# Side-chain swaps in a nanobody against a bacterial 4Fe-4S ferredoxin

The target is a bacterial 4Fe-4S ferredoxin: MSNCLQTPGVVKPVIDRDRCDGKADCVDVCPYNVFELGIMPPEQRTGLGFMTHVRGALNGWKQSFAVRAEACRACGLCVSACPEKAIRLQRD

Starting nanobody, numbered sequentially along the chain: DVQLQASGGGSVQAGGSLRLSCVASQNVSDFHTMGWYRQVPGSQRERVALIFKDRGIYAGSVEGRFTISRDNAKNSIYLQMNNLKPEDSAVYYCRAKRDYEYWGQGTQVTVSS

A model of the two together, with the target as the first chain:
């Protein structure tokens, strides 16, 4: 991918837990496999918005997680692909 | 309601070429992503090639050898596979995603040494 950085881990994705609903498009498009679909642990659910709790109860608390954030090369595909606009790239 | 018909698999010698086709029952431009995954028995399906916003995204092991393309008039996507290696042997599946993911039936690719 010509749009990606040569050095991994300089920029990492940050996922907005109130926007993400586990559609996993970021998993699909990331060439470096930064993301995996998972279930938000109960201890992370407090402090989120009311509608986030409604969606979580309905869909089993599915979320995308940046499990290999150190492999990120700032390609931008995850940002573009997310239908909920839940992901931004941030310099470490 | 969405059906995907995959074809084009077969047996070839190493260094050979194959072209996989996937015909969709709906307009292929309506999907967020479309692409090809492959699976060797005992392993998980792995992404081979994906089209997102007219951009091809490839697994590192196939980059430079495989080309994904889309033909909207034929409601089809294709995977041109060149310089095939025995490691490319697998069942290949077409996938399309909008709100939900849809899978075609697999087509076997076998590459002999």
């Amino acid at each position: 991918m010509s749009n990606c950085l040569q050095t991994p881990g300089v920029v990492k994705p940050v996922i907005d837990r109130d926007r993400c609903d586990g559609k996993a498009d970021c998993v699909d498009v990331c060439p470096y496999n930064v993301f995996e679909l998972g279930i938000m642990p109960p201890e992370q659910r407090t402090g989120l918005g009311f509608m986030t709790h409604v969606r979580g109860a309905l869909n089993g608390w599915k979320q995308s997680f940046a499990v290999r954030a150190e492999a990120c090369r700032a390609c931008g595909l995850c940002v573009s692909a997310c239908p909920e606009k839940a992901i931004r790239l941030q310099r470490d | 309601d969405v059906q995907l018909q995959a074809s084009g698999g077969g047996s070839v010698q190493a260094g050979g070429s194959l072209r996989l086709s996937c015909v969709a029952s709906q307009n292929v431009s309506d999907f967020h992503t479309m692409g090809w995954y492959r699976q060797v028995p005992g392993s998980q399906r792995e992404r081979v090639a994906l089209i997102f916003k007219d951009r091809g995204i490839y697994a590192g092991s196939v980059e430079g050898r495989f080309t994904i393309s889309r033909d909207n008039a034929k409601n089809s996507i294709y995977l041109q596979m060149n310089n095939l290696k025995p490691e490319d042997s697998a069942v290949y599946y077409c996938r399309a995603k909008r709100d939900y993911e849809y899978w075609g039936q697999g087509t076997q690719v076998t590459v002999s040494s």

All structures and outcomes here are computed predictions, with no binding measurements behind them.

## Variant 1

Problem: Binder His32 rests against target Asp25 and Ala81, hydrogen-bonding to the latter's backbone, while binder Glu101 makes no steady contact. What does His32Lys/Glu101Pro do?

Solution: It outperforms the start in silico and becomes the baseline. Lys32 gives up packing on Ala81 but keeps the hydrogen bond and adds a salt bridge to Asp25. Pro101 stays out of contact, so the charge pairing is the likelier cause, though neither swap is isolated.

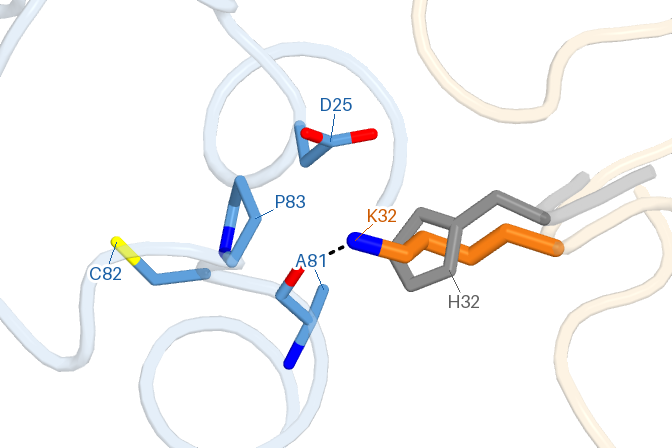
His32Lys beside target Asp25, Ala81 and Pro83, with the old side chain gray, the new one orange and target residues blue. Dashes in these pictures mark polar contacts in a single prediction; some don't hold up in repeat predictions, and the text doesn't count them.

## Variant 2

Problem: Binder Phe52 covers target Val29, Leu77, Ser80 and Ala81. Binder Arg95 and Lys97 pair with target Asp28, and Lys97 also reaches target Asp25 and the Lys23 backbone. How does Phe52Gln/Arg95Lys/Lys97Thr fare?

Solution: It is far inferior by the score, and the binder cannot be placed reliably. Losing a hydrophobic ring and a positive charge together probably undermines both packing and charge pairing.

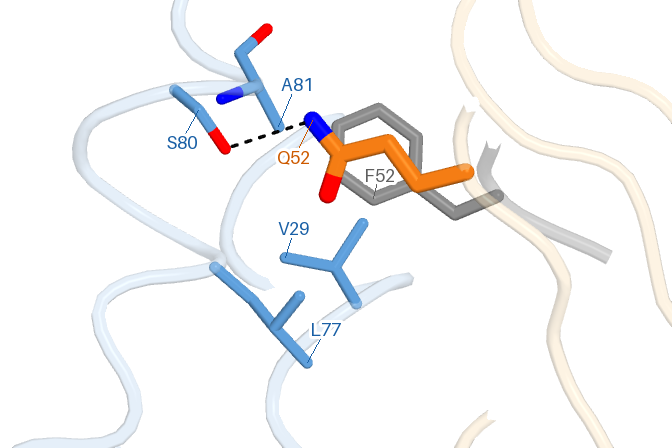
Phe52Gln with target Val29, Leu77, Ser80 and Ala81.

## Variant 3

Problem: Lys32Val/Lys97Pro replaces the binder lysines that form salt bridges with target Asp25. What follows?

Solution: A much weaker binder is expected, and no dependable pose emerges. Neither replacement can pair with an acid, and proline may also distort CDR3.

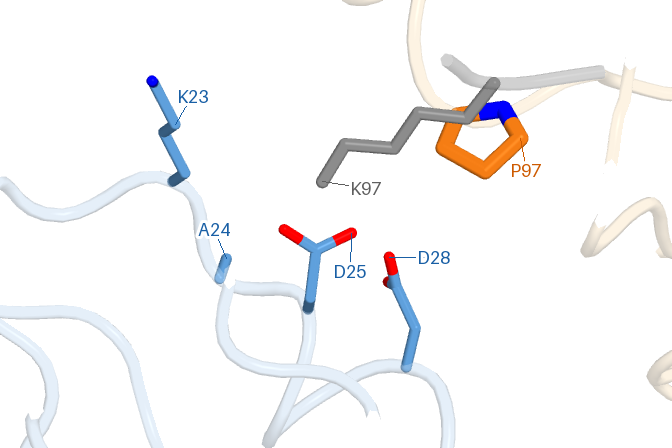
Lys97Pro overlaid on the baseline pose, near target Lys23, Asp25 and Asp28.

## Variant 4

Problem: Binder Leu50 lies against target Asp28, while binder Phe52 and Arg55 share target Leu77. What is the effect of Leu50Met/Phe52Asp/Arg55Tyr?

Solution: The combination is predicted to be strongly deleterious. Its pose is uncertain, but Asp52 is a natural suspect, since it would bring negative charge onto a largely nonpolar patch near the target's acids.

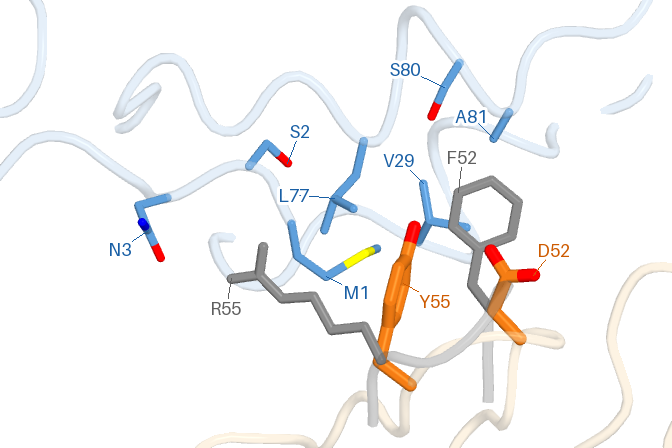
Arg55Tyr and Phe52Asp with target Val29, Leu77, Ser80 and Ala81.

## Variant 5

Problem: Target Asp28 meets binder Leu50 through packing and binder Arg95 through a salt bridge. How does Leu50Val/Arg95Ser compare with the baseline?

Solution: It underperforms in silico. Val50 only grazes Asp28, and Ser95 has no lasting contact. Binder Arg47 gains a hydrogen bond to the target's Val27 backbone, which apparently cannot make up for the shorter side chains.

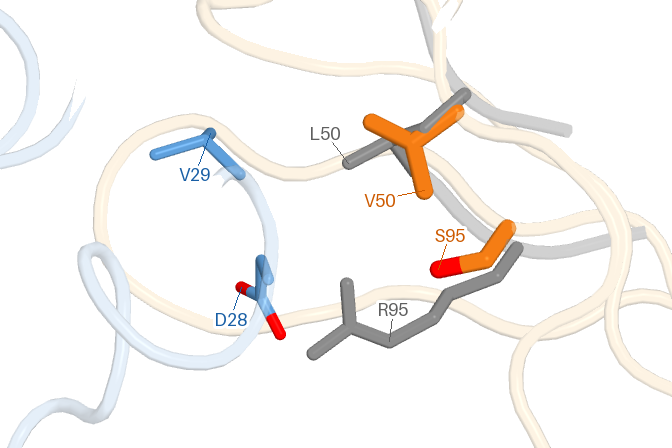
Leu50Val and Arg95Ser beside target Asp28 and Val29.

## Variant 6

Problem: Binder Leu50 and Arg95 contact target Asp28, and binder Lys53 brushes target Ser80. What happens with Leu50Arg/Lys53Arg/Arg95Lys?

Solution: By the score, this variant is far inferior. Lys95 keeps the salt bridge, and Arg53 still brushes Ser80. Arg50 takes over the hydrogen bonds from binder Arg47 to the backbone of target Asp28 and Cys30, while Arg47 shifts to target Val27. Crowding arginines together at the expense of leucine packing may be the cost.

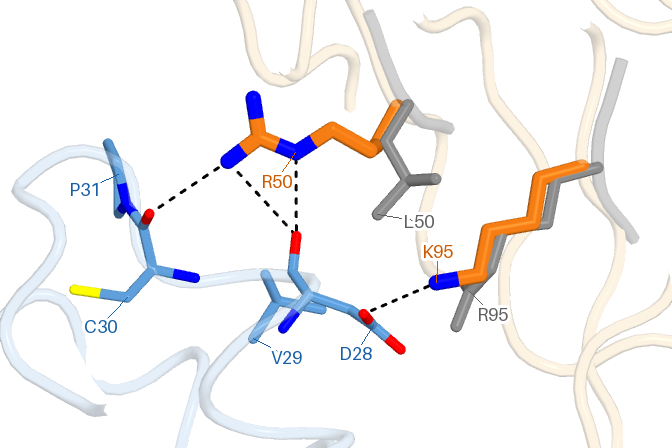
Leu50Arg and Arg95Lys near target Asp28, Val29 and Cys30.

## Variant 7

Problem: Binder Lys32 pairs with target Asp25, and binder Phe52 and Ile57 both press on target Val29 and Leu77. Where does Lys32Phe/Phe52Met/Ile57Gln land?

Solution: It underperforms by a wide margin in silico, with no trustworthy placement. The swaps remove a charge, a flat ring and a branched hydrocarbon, and any of those losses could contribute.

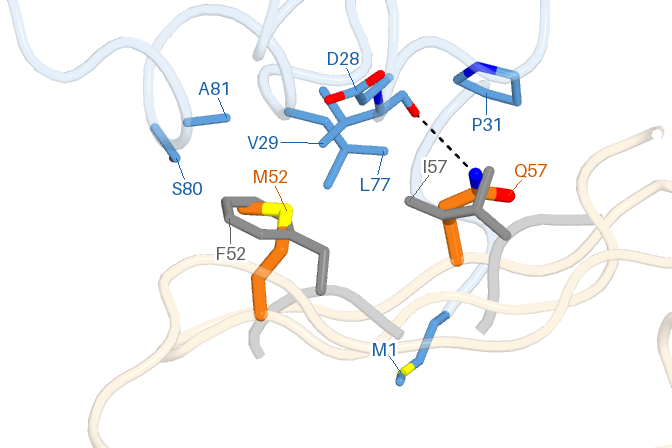
Phe52Met and Ile57Gln with target Val29, Pro31 and Leu77.

## Variant 8

Problem: Binder Arg55 leans on target Leu77, whereas binder Val28 and Gly56 have no steady partner. What does Val28Ile/Arg55His/Gly56Leu do?

Solution: It is superior by the score and becomes the baseline, retaining Lys32 and Pro101. His55 still leans on Leu77, and Ile28 and Leu56 make no steady contact. The contacts do not explain the gain. A compact ring may suit Leu77, or replacing glycine may stiffen CDR2.

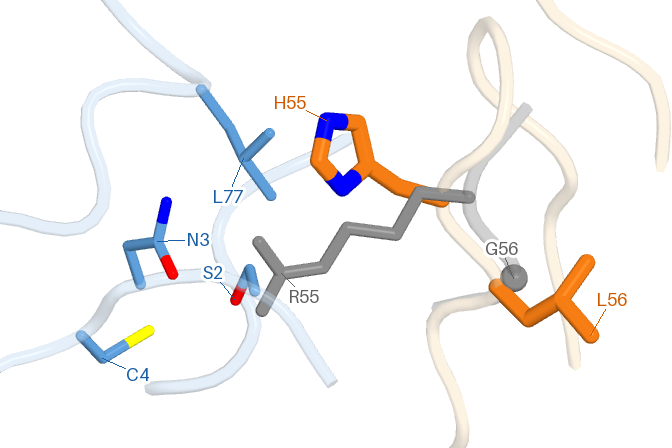
Arg55His and Gly56Leu near target Ser2, Asn3, Cys4 and Leu77.

## Variant 9

Problem: Binder Phe52, His55 and Ile57 all meet target Leu77. How does Phe52Trp/His55Phe/Ile57Lys fare?

Solution: The variant is expected to be a much weaker binder, and its pose is unresolved. Tryptophan may be too bulky here, and lysine would put a charge against nonpolar side chains.

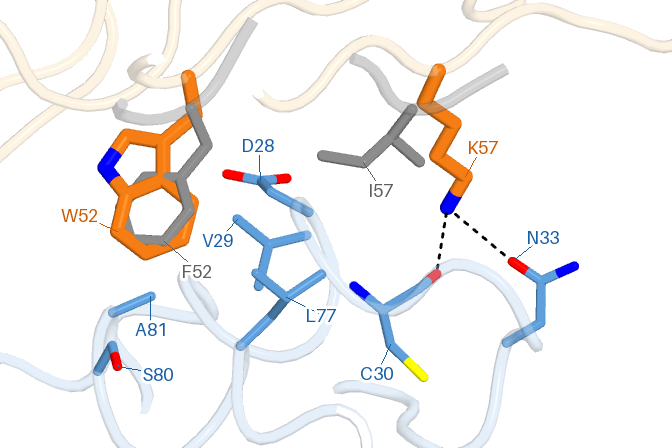
Phe52Trp and Ile57Lys with target Val29, Leu77, Ser80 and Ala81.

## Variant 10

Problem: Binder Lys32 engages target Asp25 and the Ala81 backbone, and binder His55 touches target Leu77. What comes of Lys32Ser/His55Arg?

Solution: The pair is predicted to be deleterious. Ser32 scarcely reaches Asp25 and loses the salt bridge and hydrogen bond, while Arg55 maintains the Leu77 contact. That points toward position 32, although undoing His55 may also matter.

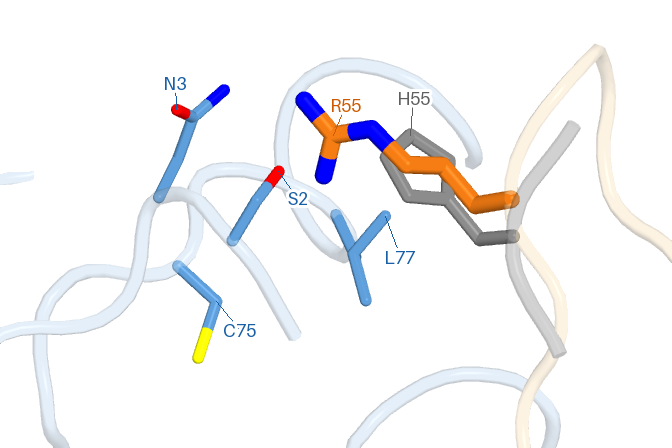
His55Arg near target Ser2, Asn3, Cys75 and Leu77.

## Variant 11

Problem: Binder Ile57 sits against target Val29, Pro31 and Leu77, while binder Tyr100 has no steady contact. What is the effect of Ile57Leu/Tyr100Gln?

Solution: In silico, it underperforms the baseline. Leu57 holds Val29 and Leu77 but loses Pro31, and Gln100 remains unengaged. Isoleucine's branching seems to fit this surface better, though an indirect effect of Gln100 is possible.

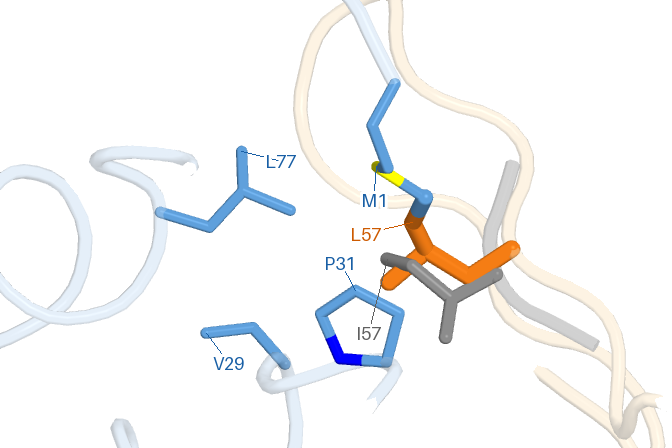
Ile57Leu with target Val29, Pro31 and Leu77.

## Variant 12

Problem: Binder Leu50 and Phe52 share target Val29 in this baseline, and binder Arg95 pairs with target Asp28. How does Leu50Ile/Phe52Ile/Arg95Phe compare?

Solution: It is far inferior by the score and lacks a reliable pose. Phe95 cannot form a salt bridge, and the isoleucines, though hydrophobic, may not reproduce the shapes they replace.

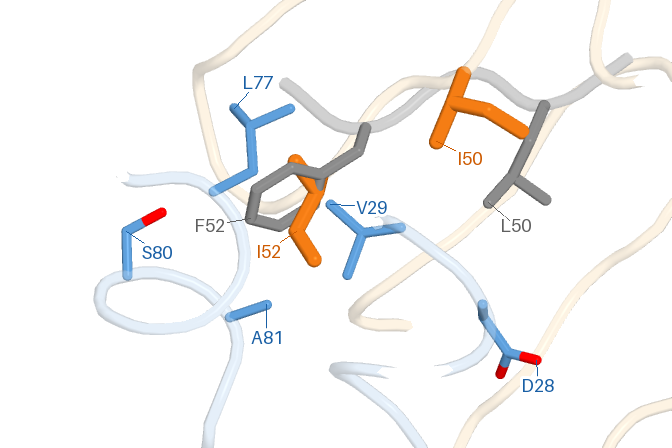
Phe52Ile and Leu50Ile beside target Asp28, Val29 and Leu77.

## Variant 13

Problem: Binder Lys53 only skims target Ser80, and binder Tyr100 has no regular partner. What does Lys53Arg/Tyr100Arg do?

Solution: The swaps are predicted to be neutral, so the baseline stays. Arg53 skims Ser80 as before, and Arg100 finds no steady contact. Extra positive charge seems to offer little without an acid to pair with.

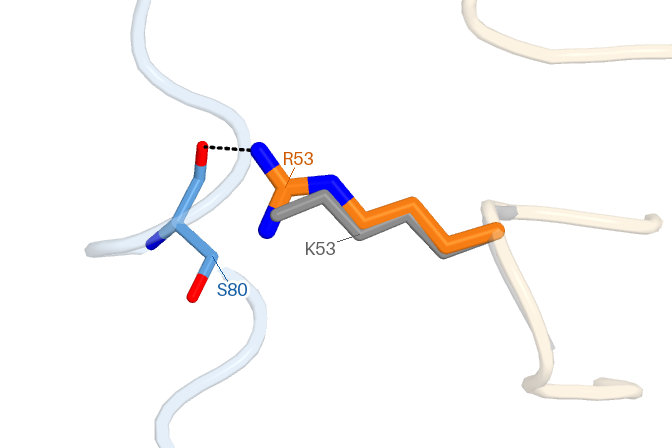
Lys53Arg beside target Ser80.

## Variant 14

Problem: Binder Leu50, Phe52 and His55 together span target Asp28, Val29, Leu77, Ser80 and Ala81. What follows from Leu50Val/Phe52Arg/His55Asn?

Solution: Much weaker binding is expected. Asn55 keeps Leu77, but Val50 hardly reaches Asp28 and Arg52 retains only Ala81. Binder Lys32 also loses its hold on target Asp25 and Ala81, suggesting that poor packing in CDR2 can unsettle CDR1.

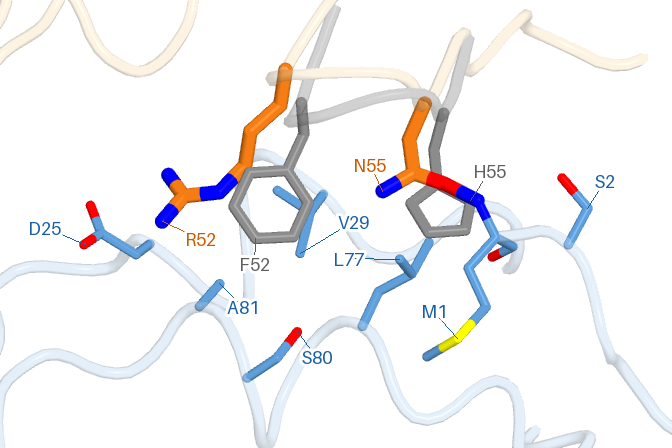
Phe52Arg and His55Asn with target Asp25, Val29, Leu77 and Ala81.

## Variant 15

Problem: Binder Thr33 grazes target Val29, binder Phe52 covers the nonpolar patch around it, and binder Arg95 pairs with target Asp28. How does Thr33Ser/Phe52Gln/Arg95Ile fare?

Solution: It underperforms heavily in silico, and no credible pose is found. As in variant 2, disturbing the ring and a charged contact together is the probable cause.

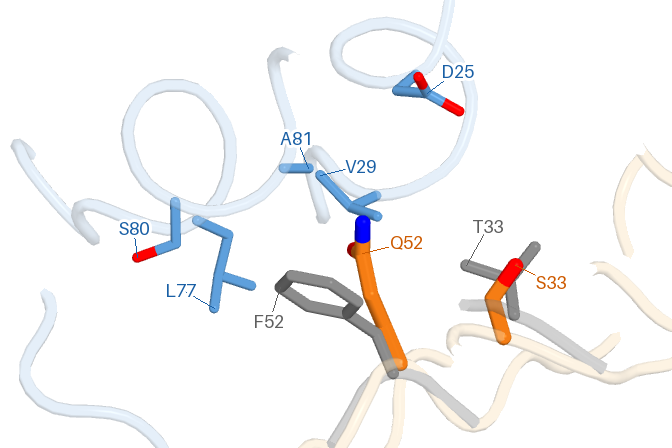
Phe52Gln and Thr33Ser overlaid on the baseline pose, near target Asp25, Val29 and Leu77.

## Variant 16

Problem: Binder Lys53 lightly touches target Ser80, and binder Asp54 makes no lasting contact. What happens with Lys53Arg/Asp54Glu?

Solution: The variant is level with the baseline by the score and is not kept. Arg53 and Glu54 preserve the original charges and remain peripheral, which probably explains the tolerance.

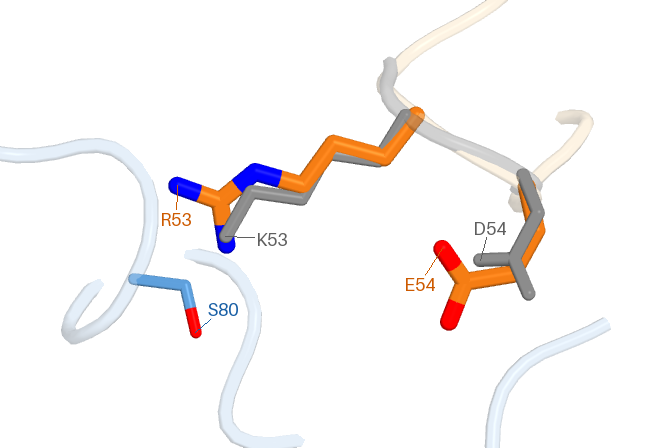
Lys53Arg and Asp54Glu near target Ser80.

## Variant 17

Problem: Binder Leu50 rests on target Asp28 and Val29. Binder Lys97 bridges target Asp25 and Asp28 and hydrogen-bonds to the target's Lys23 backbone. What does Leu50Ser/Lys97Arg do?

Solution: It is predicted to be strongly deleterious. Arg97 keeps the salt bridges but drops the hydrogen bond, Ser50 barely meets Asp28, and binder Lys32 stops packing against Asp25. Preserving charge is apparently not enough when the close fit is lost.

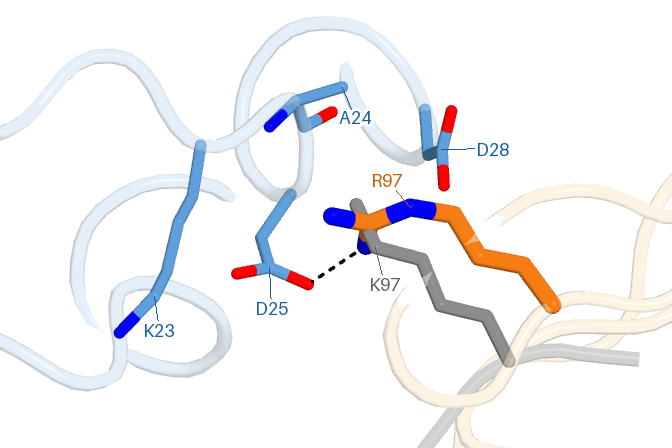
Lys97Arg with target Lys23, Asp25 and Asp28.

## Variant 18

Problem: Binder Ser29 has no steady contact, and binder Lys53 just reaches target Ser80. Where does Ser29Leu/Lys53Arg land?

Solution: Binding is expected to be about the same, and the baseline stands. Arg53 stays marginal, and Leu29 finds no target surface to cover, so its hydrophobicity presumably goes unused.

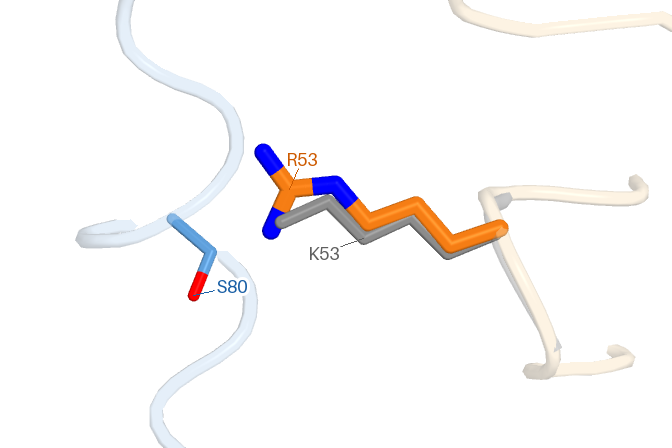
Lys53Arg next to target Ser80.

## Variant 19

Problem: Neither Tyr100 nor Pro101 of the binder touches the target consistently. What is the effect of Tyr100Arg/Pro101Glu?

Solution: It matches the baseline in silico and is not carried forward. Neither new residue makes steady contact, and binder Lys32 loses its packing on target Asp25 but keeps the salt bridge. Restoring Glu101 at no evident cost suggests that Lys32 drove the gain in variant 1.

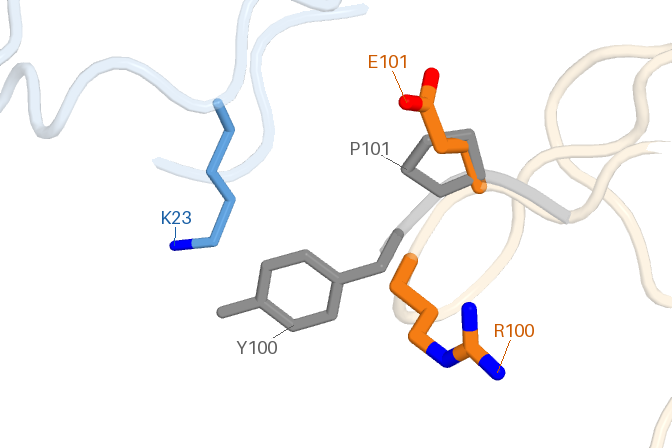
Tyr100Arg and Pro101Glu with target Lys23.

## What this target wants from a binder

The best design overall is variant 8: DVQLQASGGGSVQAGGSLRLSCVASQNISDFKTMGWYRQVPGSQRERVALIFKDHLIYAGSVEGRFTISRDNAKNSIYLQMNNLKPEDSAVYYCRAKRDYPYWGQGTQVTVSS

It carries Val28Ile/His32Lys/Arg55His/Gly56Leu/Glu101Pro and is far superior to the start by the score, with moderate confidence in its modelled interface.

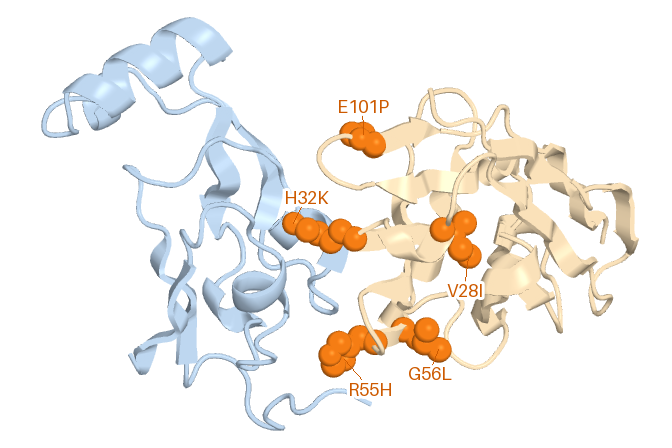
The final complex, with the target pale blue, the binder pale orange and the side chains that differ from the start as orange spheres.

The predictions favor long, positive side chains facing the target's acids: binder Lys32 at Asp25, Arg95 at Asp28, and Lys97 at both. The binder's framework Arg47, never swapped, adds hydrogen bonds to target Asn33 and the backbone of Asp28 and Cys30.

They also favor closely fitting hydrophobic side chains over target Val29, Pro31 and Leu77, supplied by binder Leu50, Phe52 and Ile57, with His55 alongside. Every variant replacing Phe52 falls far behind in silico, although each also carries other swaps. His55 arrives with Ile28 and Leu56, so their predicted benefit belongs to the group.

Binder positions 29, 53, 54, 100 and 101 appear more tolerant. The predictions argue against shortening Leu50, putting polar or charged groups on the nonpolar patch, and removing the basic partners of the target's acids. Even conservative swaps at binder positions 57 and 97 give up a modelled contact.